Engineer: How does an antibody grip a surface where aromatic and aliphatic side chains sit among amides and charges of both signs? That is the problem posed by our target, a maltogenic amylase-like C-terminal domain-containing protein from Bacillales.

Target sequence: MFYYYKKLIELRKQNEIIVYGTYELILEDDEEIYAFTRTLGEDKVLVICNFTNNSPTFNLPKDIDFTSTELLISNYETKQNEDISKIVLKPYEARVYRLKK

Starting antibody Fv: VH: EVQLQESGPSLVKPSQTLSLTCSVTGDSIYFKLWSWIRKFPGNKLEYMGYIVLFGITYYHPSLKSRISITRDTSKNQYYLQLNSVTTEDTATYYCASPSLTVWGAGTTVTVSS VL: DIVLTQSPATLSVTPGDSVSLSCRASQSVLYFLHWYQQKSHESPRLLIKYADELNSGIPSRFSGSGSGTDFTLSINSVETEDFGMYFCQQDLSMPYTFGGGTKLEIK

Backbone model:
């Protein structure tokens, strides 16, 4: 847990969205996936974590708008051109995206 | 560039414990998921298990009573321990990076009297 | 466990031939199917990830296709360096599993 948090701290030093953006927890009822956003103006950071050894599907809430995505952090090799609206996560997979509207 | 290198004994007697080290360069083992795989005579590959952040492990069910995977992040190494080996554990052992993208050179371990 | 069945077990070809290797899964693995090459006395080399993505540094004569339960590795115009073992591997469901392999050999 807290070493993953240290990785996010490194991103914070380089990205005002993480420092000043408004926090929002998403998928509150999901027992396997922890996900949240930080929003600053039209910029958003999305964090997605699978804390199980299962392969759950992450479904992006429809009220989150974007025109492009950039993968900032992953602990796995990811598929090219992956639609982030629906991601099958591997065991303990963690990803951080920058979303642009 | 990520590189992995297995080290340990090439010969182990039945009933003993097999202990191997994977030394990783080019990336920190701290955050990502790192694996052990073995290849039996006859080209059968078996995924043995992984270690990931917080020292969380997964073990193949057939090995769960005998296997231990540990790590030392200060040395950037992770380890395989397989207890109570038999001749059926004779194999080439590999460590591998996340998503099995990069494999070590492999170390052949023979279990024999 | 998800069983991956590779066919044929052995494929004998002449350099310059084009070939296809099959991998069938006992249940859907979506696109979580990867292909490896292993030559004698070498470690496995990742060729294709996620069914159809060519790994960095792999010649373009290699390609992959399929999804779900049926997957194909294709080699267009086999070269002498391509002879060896080929394995498919799934990482959708634990335990991760490998196919039994296809040996590509010179005719």
């Amino acid at each position: 847990m807290f070493y993953y948090y240290k990785k996010l701290i490194e991103l914070r030093k380089q990205n005002e969205i993480i420092v000043y953006g408004t926090y929002e927890l998403i998928l509150e009822d999901d027992e396997e996936i922890y996900a949240f956003t930080r929003t600053l103006g039209e910029d958003k950071v999305l964090v997605i974590c699978n804390f199980t050894n299962n392969s759950p599907t992450f479904n992006l809430p429809k009220d989150i708008d974007f025109t492009s995505t950039e993968l900032l952090i992953s602990n796995y090799e990811t598929k090219q051109n992956e639609d982030i609206s629906k991601i099958v996560l591997k065991p303990y997979e963690a990803r951080v995206y920058r979303l642009k509207k | 560039e990520v590189q992995l290198q297995e080290s340990g004994p090439s010969l182990v007697k039945p009933s003993q414990t097999l202990s191997l080290t994977c030394s990783v360069t080019g990336d920190s083992i701290y955050f990502k998921l790192w694996s052990w795989i073995r290849k039996f005579p006859g080209n059968k590959l078996e995924y043995m298990g992984y270690i990931v952040l917080f020292g969380i492990t997964y073990y193949h069910p057939s090995l769960k009573s005998r296997i231990s995977i540990t790590r030392d992040t200060s040395k950037n190494q992770y380890y395989l321990q397989l207890n109570s080996v038999t001749t059926e554990d004779t194999a080439t052992y590999y460590c591998a990076s996340p998503s099995l993208t990069v494999w070590g050179a492999g170390t052949t371990v023979t279990v024999s009297s | 466990d998800i069983v991956l069945t590779q066919s044929p077990a052995t494929l004998s070809v002449t350099p310059g031939d084009s070939v296809s290797l099959s991998c069938r899964a006992s249940q859907s693995v979506l696109y979580f199917l990867h292909w490896y090459q292993q030559k004698s006395h070498e470690s496995p080399r990742l060729l294709i990830k996620y069914a159809d993505e060519l790994n960095s540094g792999i010649p373009s004569r290699f390609s992959g296709s399929g999804s779900g339960t049926d997957f194909t590795l294709s080699i267009n115009s086999v070269e002498t360096e391509d002879f060896g073992m080929y394995f498919c591997q799934q990482d959708l469901s634990m335990p991760y599993t490998f196919g039994g392999g296809t040996k590509l050999e010179i005719k």

Analyst: It has to cover the greasy parts while giving buried polar groups a partner. Every structure and outcome here is computed, and none is measured. H: and L: mark the antibody's heavy and light chains, and unprefixed residues are the target's. Numbering runs sequentially along each chain, and each step is compared with the baseline, the best design so far.

Engineer: We begin in CDR-H2 with H:F54L. The phenylalanine only grazes F2.

Analyst: The ranking is essentially unchanged, so the baseline stays. Leucine finds no lasting contact, H:F31 picks up S74, L:L30 picks up V88, and H:V52 loses Y92. The ring probably contributes little.

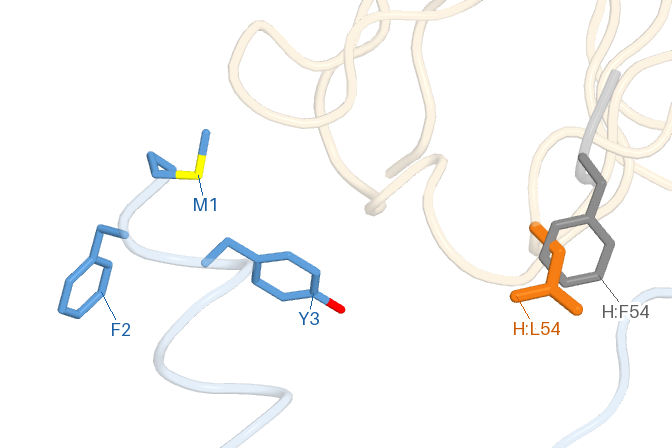
H:F54L beside M1, F2 and Y3, with the old side chain gray, the new one orange and target residues blue. Dashes in these pictures mark polar contacts in a single prediction; the discussion ignores those that don't recur across predictions.

Engineer: What about H:S99D in CDR-H3? The serine rests against E77 and hydrogen-bonds to its backbone.

Analyst: It underperforms in silico and is dropped. Aspartate keeps those contacts, reaches Y76 and forms a salt bridge with K90. Putting a negative charge next to E77 may cost more than the bridge returns.

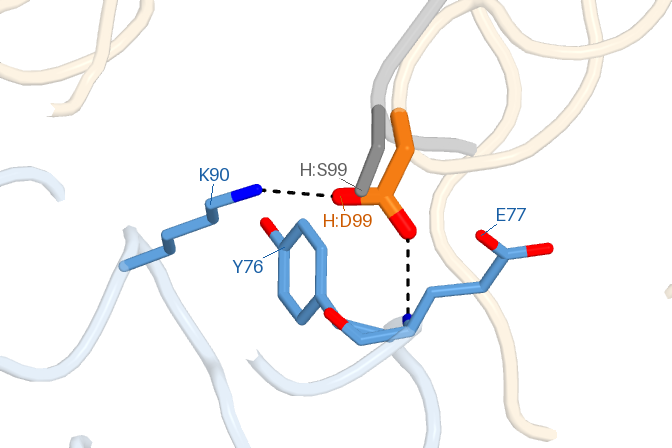
H:S99D with Y76, E77 and K90.

Engineer: Next is H:L53R, at a CDR-H2 leucine that makes no consistent contact with the target.

Analyst: That ranks far worse, and we keep the leucine. The complex cannot be modelled with confidence, so there are no contacts to interpret. A long, positively charged side chain may be hard to accommodate here.

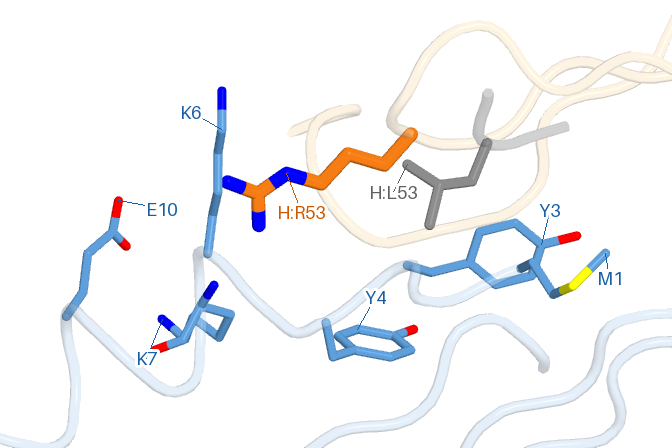
H:L53R with M1, Y3, Y4, K6, K7 and E10.

Engineer: In CDR-H1, H:L33 lies against Y76. How does H:L33V fare?

Analyst: It is predicted to bind more tightly and becomes the baseline. Valine touches the same tyrosine, so the contacts do not explain the gain. Perhaps the shorter side chain fits with less crowding.

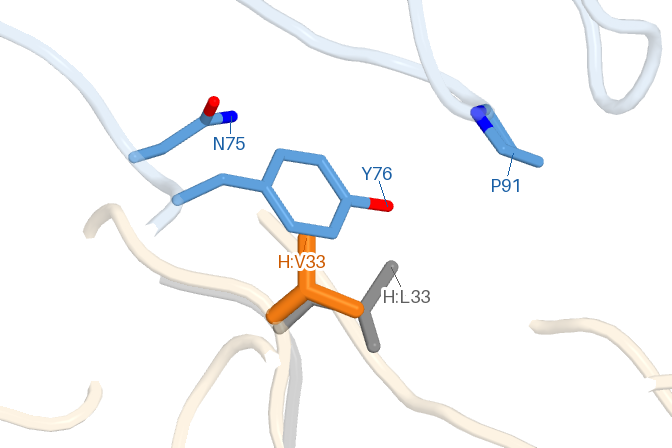
H:L33V with N75, Y76 and P91.

Engineer: Now L:Y50D in CDR-L2. The tyrosine touches T78, K79 and K90, and hydrogen-bonds to K90 and the E77 backbone.

Analyst: The design underperforms badly in silico and is set aside. Aspartate holds none of those contacts. The heavy chain gains N53, N75 and Y76 contacts while losing others at Y92 and A94, and L:Y31 leaves K79. An acid might seem suited to nearby lysines, but it probably lacks the ring's reach and surface.

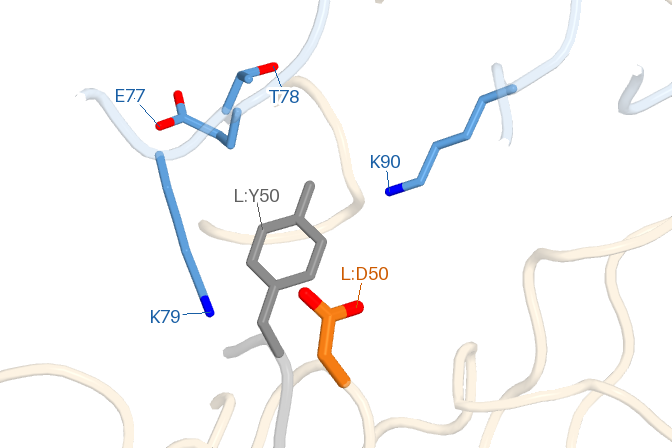
L:Y50D with E77, T78, K79 and K90.

Engineer: Then comes H:S99N, again replacing the serine that contacts E77 and bonds to its backbone.

Analyst: This one ranks better and is carried forward. Asparagine keeps the hydrogen bond and adds Y76, although L:Y50 no longer leans on K90, nor L:E53 on K79. Aspartate has nearly the same shape and also reaches Y76, so the likely advantage is filling this space without a negative charge beside E77.

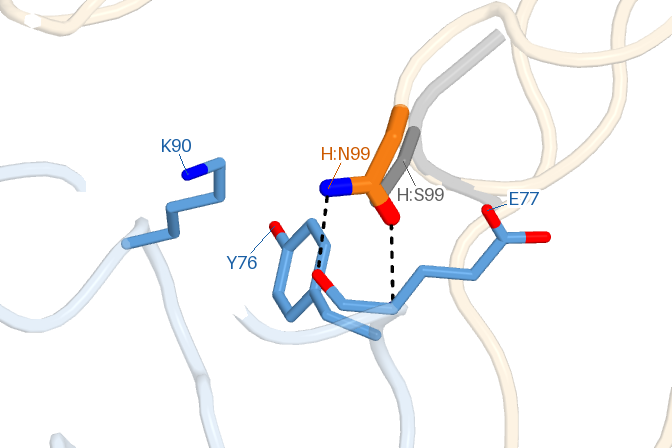
H:S99N with Y76, E77 and K90.

Engineer: H:I56 in CDR-H2 sits against Y92. What does H:I56F do?

Analyst: It ties with the baseline, so isoleucine stays. Phenylalanine also meets Y92, which suggests that either hydrophobic shape serves.

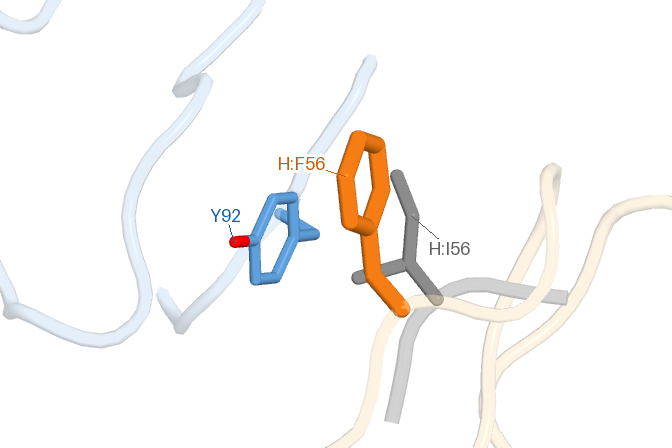
H:I56F with Y92.

Engineer: The following step combines H:N99S and L:F32Y. The asparagine touches Y76 and E77, and the CDR-L1 phenylalanine lies against V88 and K90.

Analyst: The pair is predicted to bind much more weakly, and neither edit is kept. Serine gives up Y76. Tyrosine retains both neighbours and adds a hydrogen bond to the V88 backbone, while L:E53 regains its packing with K79. Undoing the asparagine probably explains some of the loss, but the tyrosine's share is uncertain.

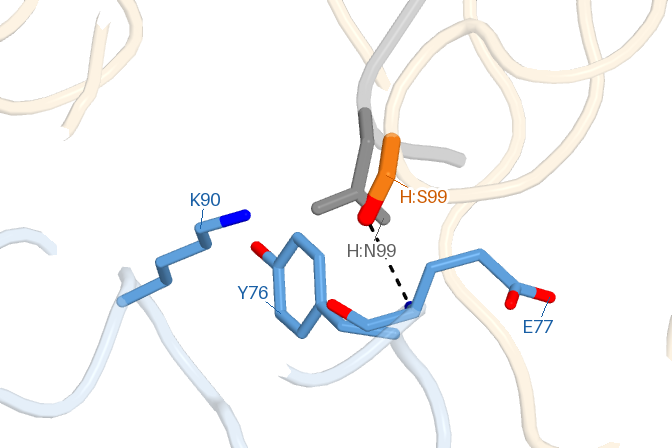
H:N99S with Y76, E77 and K90.

Engineer: And H:L53Y together with L:F32L? The leucine has no settled partner, while the phenylalanine contacts V88 and K90.

Analyst: Together they outperform the baseline in silico and replace it. H:Y53 nestles against F51 and Y92 and hydrogen-bonds to the Y92 backbone. L:L32 keeps V88 but releases K90, and L:Y50 loses T78. An aromatic ring with a hydroxyl plausibly suits that patch better than leucine or arginine, though neither edit can be credited alone.

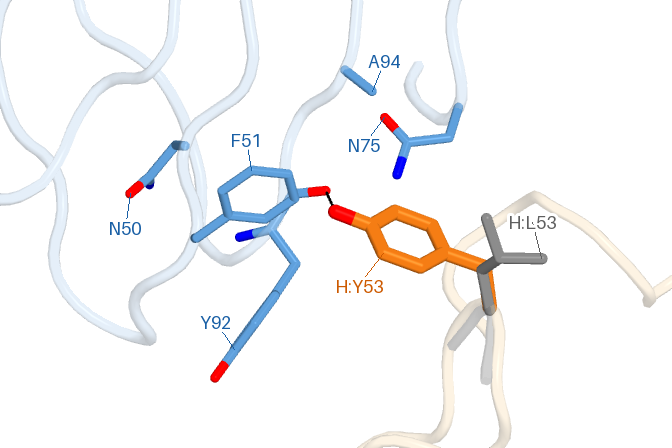
H:L53Y with N50, F51, N75, Y92 and A94.

Engineer: Consider H:T101Y with L:Y50D. The CDR-H3 threonine just brushes E77, and the light-chain tyrosine now touches K79 and bonds to the E77 backbone.

Analyst: The result ranks much worse, leaving the baseline in place. H:Y101 lies against E77, but L:D50 is again unengaged. L:Y31 also loses K79, and L:E53 loses Q80. Since L:Y50D is very costly on its own, it is the likely cause, and we learn little about H:T101Y.

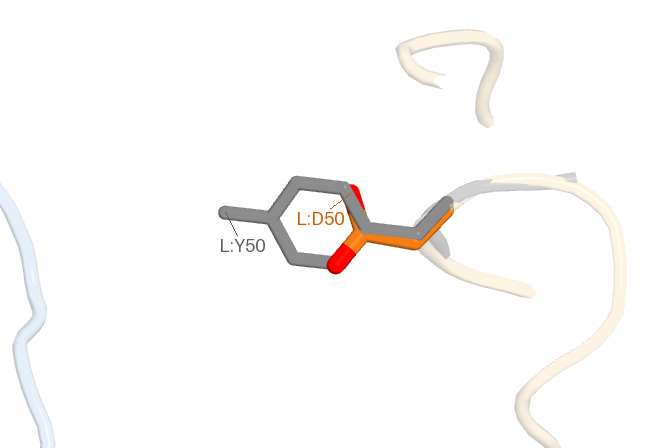
L:Y50D with the old binder laid onto the new pose, and no target residue close enough to draw.

Engineer: In CDR-L3, L:D91 forms a salt bridge with K90. What happens with L:D91Y?

Analyst: Predicted binding is far weaker, so aspartate remains. Tyrosine rests against K90, and H:P98 picks up Y76, but the charge pair is gone. Covering the lysine apparently cannot substitute for balancing its charge.

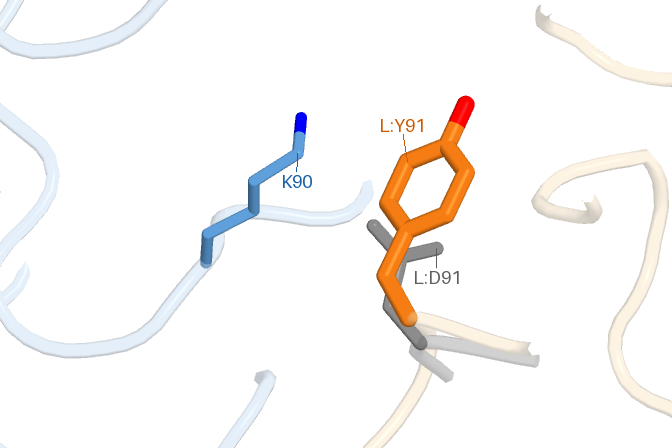
L:D91Y with K90.

Engineer: Back in CDR-H2, we have H:Y58D, where the tyrosine leans on N53.

Analyst: It ranks level with the baseline and is not adopted. Aspartate only skims N53. H:V33 gains a backbone hydrogen bond with N75 and L:Y50 regains T78, while the L:E53 bridge to K79 and the L:M94 contact with P91 disappear. These shifts may offset one another, or the N53 contact may matter little.

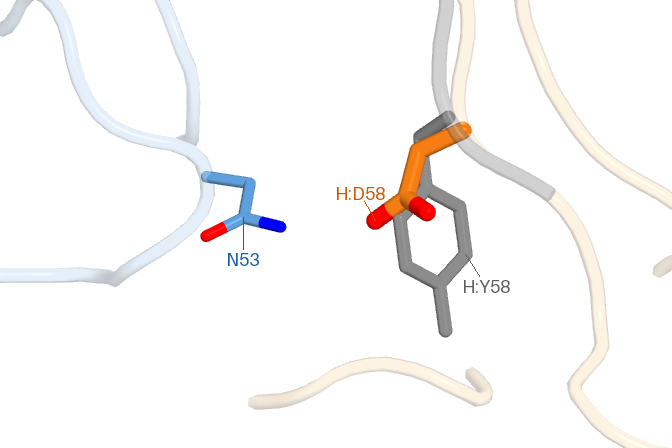
H:Y58D with N53.

Engineer: How about H:K32V plus H:N99D? The CDR-H1 lysine contacts N75, and the asparagine touches Y76 and E77, bonding to the latter's backbone.

Analyst: They underperform heavily in silico, and both are discarded. No reliable arrangement of the complex emerges. Aspartate at H:99 may again be unwelcome beside E77, and removing the lysine makes the binder more negative still, but the effects cannot be separated.

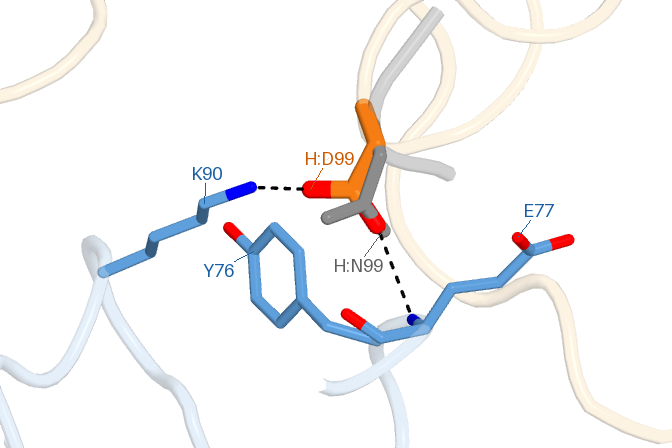
H:N99D with Y76, E77 and K90.

Engineer: H:V52I adds a single carbon to a CDR-H2 valine that touches Y92. What follows?

Analyst: The design is predicted to bind more weakly, so we keep valine. Isoleucine still meets Y92, and H:V33 gains a backbone bond with N75, but H:Y50 loses Y92 and H:Y58 loses N53. The extra bulk probably nudges neighbouring rings off the target.

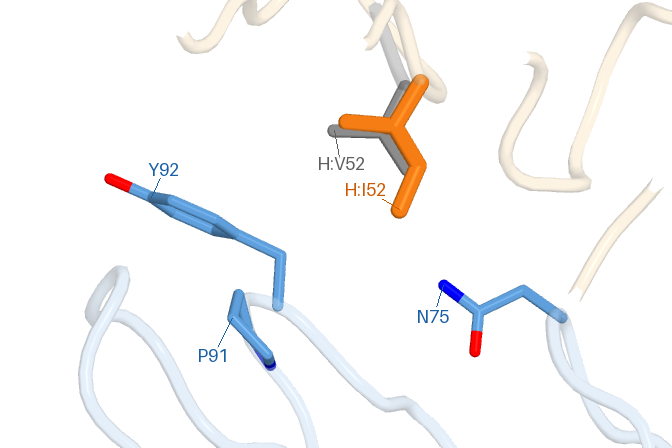
H:V52I with N75, P91 and Y92.

Engineer: Take H:V33P with H:T101S. The valine contacts Y76, and the threonine is at the fringe of E77.

Analyst: There is no appreciable change in rank, and the baseline holds. Proline touches N75 as well as Y76, and serine hydrogen-bonds to E77. L:Y50 regains T78, while H:F31 loses S74. Both edits may be tolerated, or one may mask the other.

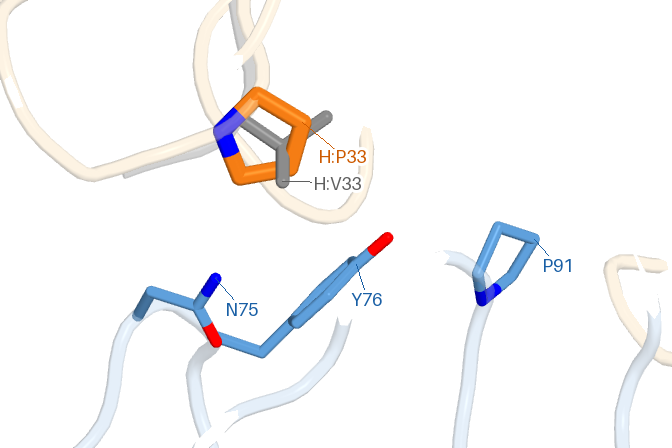
H:V33P with N75, Y76 and P91.

Engineer: H:F31 in CDR-H1 spreads across I73, S74, N75 and A94. How does H:F31E compare?

Analyst: It ranks worse and is left behind. Glutamate touches Y3 and makes a backbone hydrogen bond to N75, but abandons I73, S74 and A94. L:Y50 gains T78, and H:Y58 loses N53. A charged side chain is probably a poor cover for the nonpolar surface of I73 and A94.

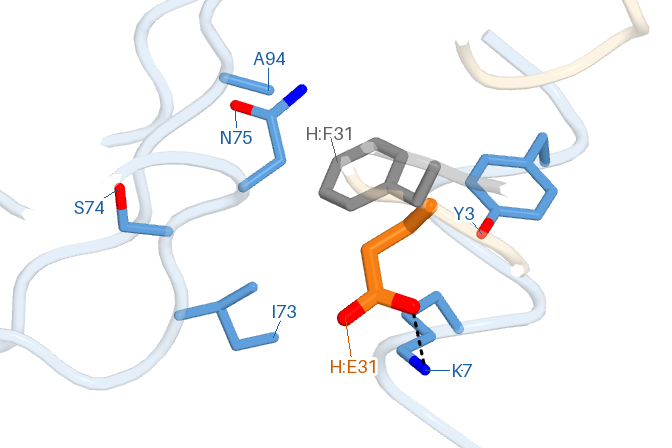
H:F31E with Y3, K7, I73, S74, N75 and A94.

Engineer: What of L:D91G, at the aspartate that pairs with K90?

Analyst: It underperforms by a wide margin in silico, so aspartate stays. Glycine has no stable contact. H:P98 gains Y76, but L:Y31 and L:Y50 lose K79, and L:E53 loses its bond to the Q80 backbone. With both a bulky and a minimal replacement costing so much, the missing salt bridge is the likely common cause.

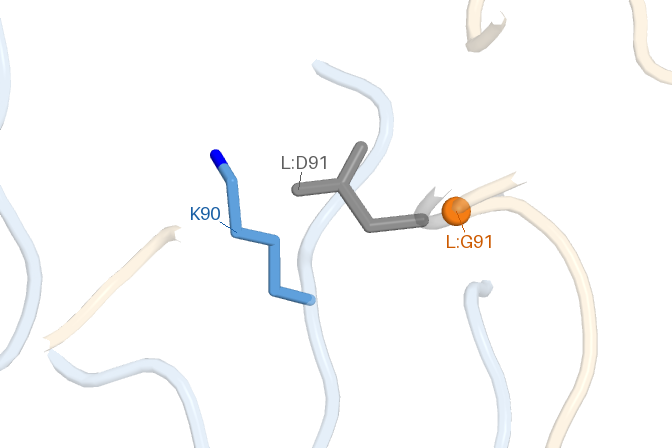
L:D91G with K90.

Engineer: So which design comes out best overall?

Analyst: It is the one carrying H:L33V, H:S99N, H:L53Y and L:F32L. It ranks far better than the start, and its interface is modelled with confidence, though whether it really binds is unknown.

Final sequence: VH: EVQLQESGPSLVKPSQTLSLTCSVTGDSIYFKVWSWIRKFPGNKLEYMGYIVYFGITYYHPSLKSRISITRDTSKNQYYLQLNSVTTEDTATYYCASPNLTVWGAGTTVTVSS VL: DIVLTQSPATLSVTPGDSVSLSCRASQSVLYLLHWYQQKSHESPRLLIKYADELNSGIPSRFSGSGSGTDFTLSINSVETEDFGMYFCQQDLSMPYTFGGGTKLEIK

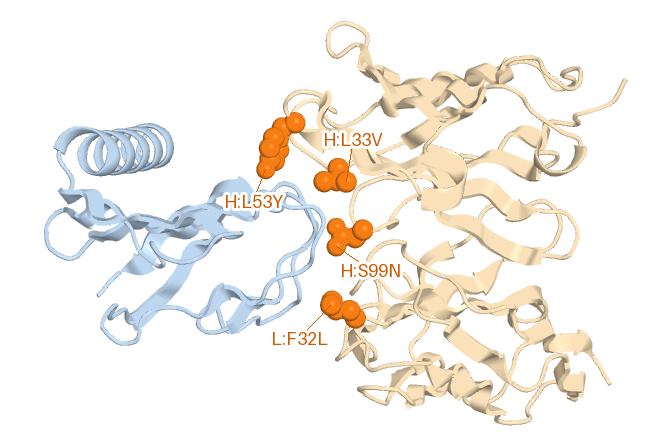
The whole final complex, with the target pale blue, the binder pale orange and side chains that differ from the start as orange spheres.

Engineer: What does this target want from a binder?

Analyst: On the light chain, the predictions favor an acid at L:91 to pair with K90, and tyrosine at L:50 to lie along K79 and bond to the E77 backbone. On the heavy chain, they favor a neutral amide at H:99 beside Y76 and E77, a compact residue such as valine at H:33 against Y76, and a hydrophobic ring at H:31 over I73 and A94. Around Y92, valine suits H:52. Tyrosine at H:53 and leucine at L:32, against V88, are supported only as a pair. H:54, H:56 and H:58 look more forgiving.

The predictions argue against acids at H:31, H:99 and L:50, arginine at H:53, extra bulk at H:52, and giving up the charge at L:91. A new salt bridge or hydrogen bond is not enough in itself, since its predicted value appears to depend on the neighbouring charges and the packing it disturbs.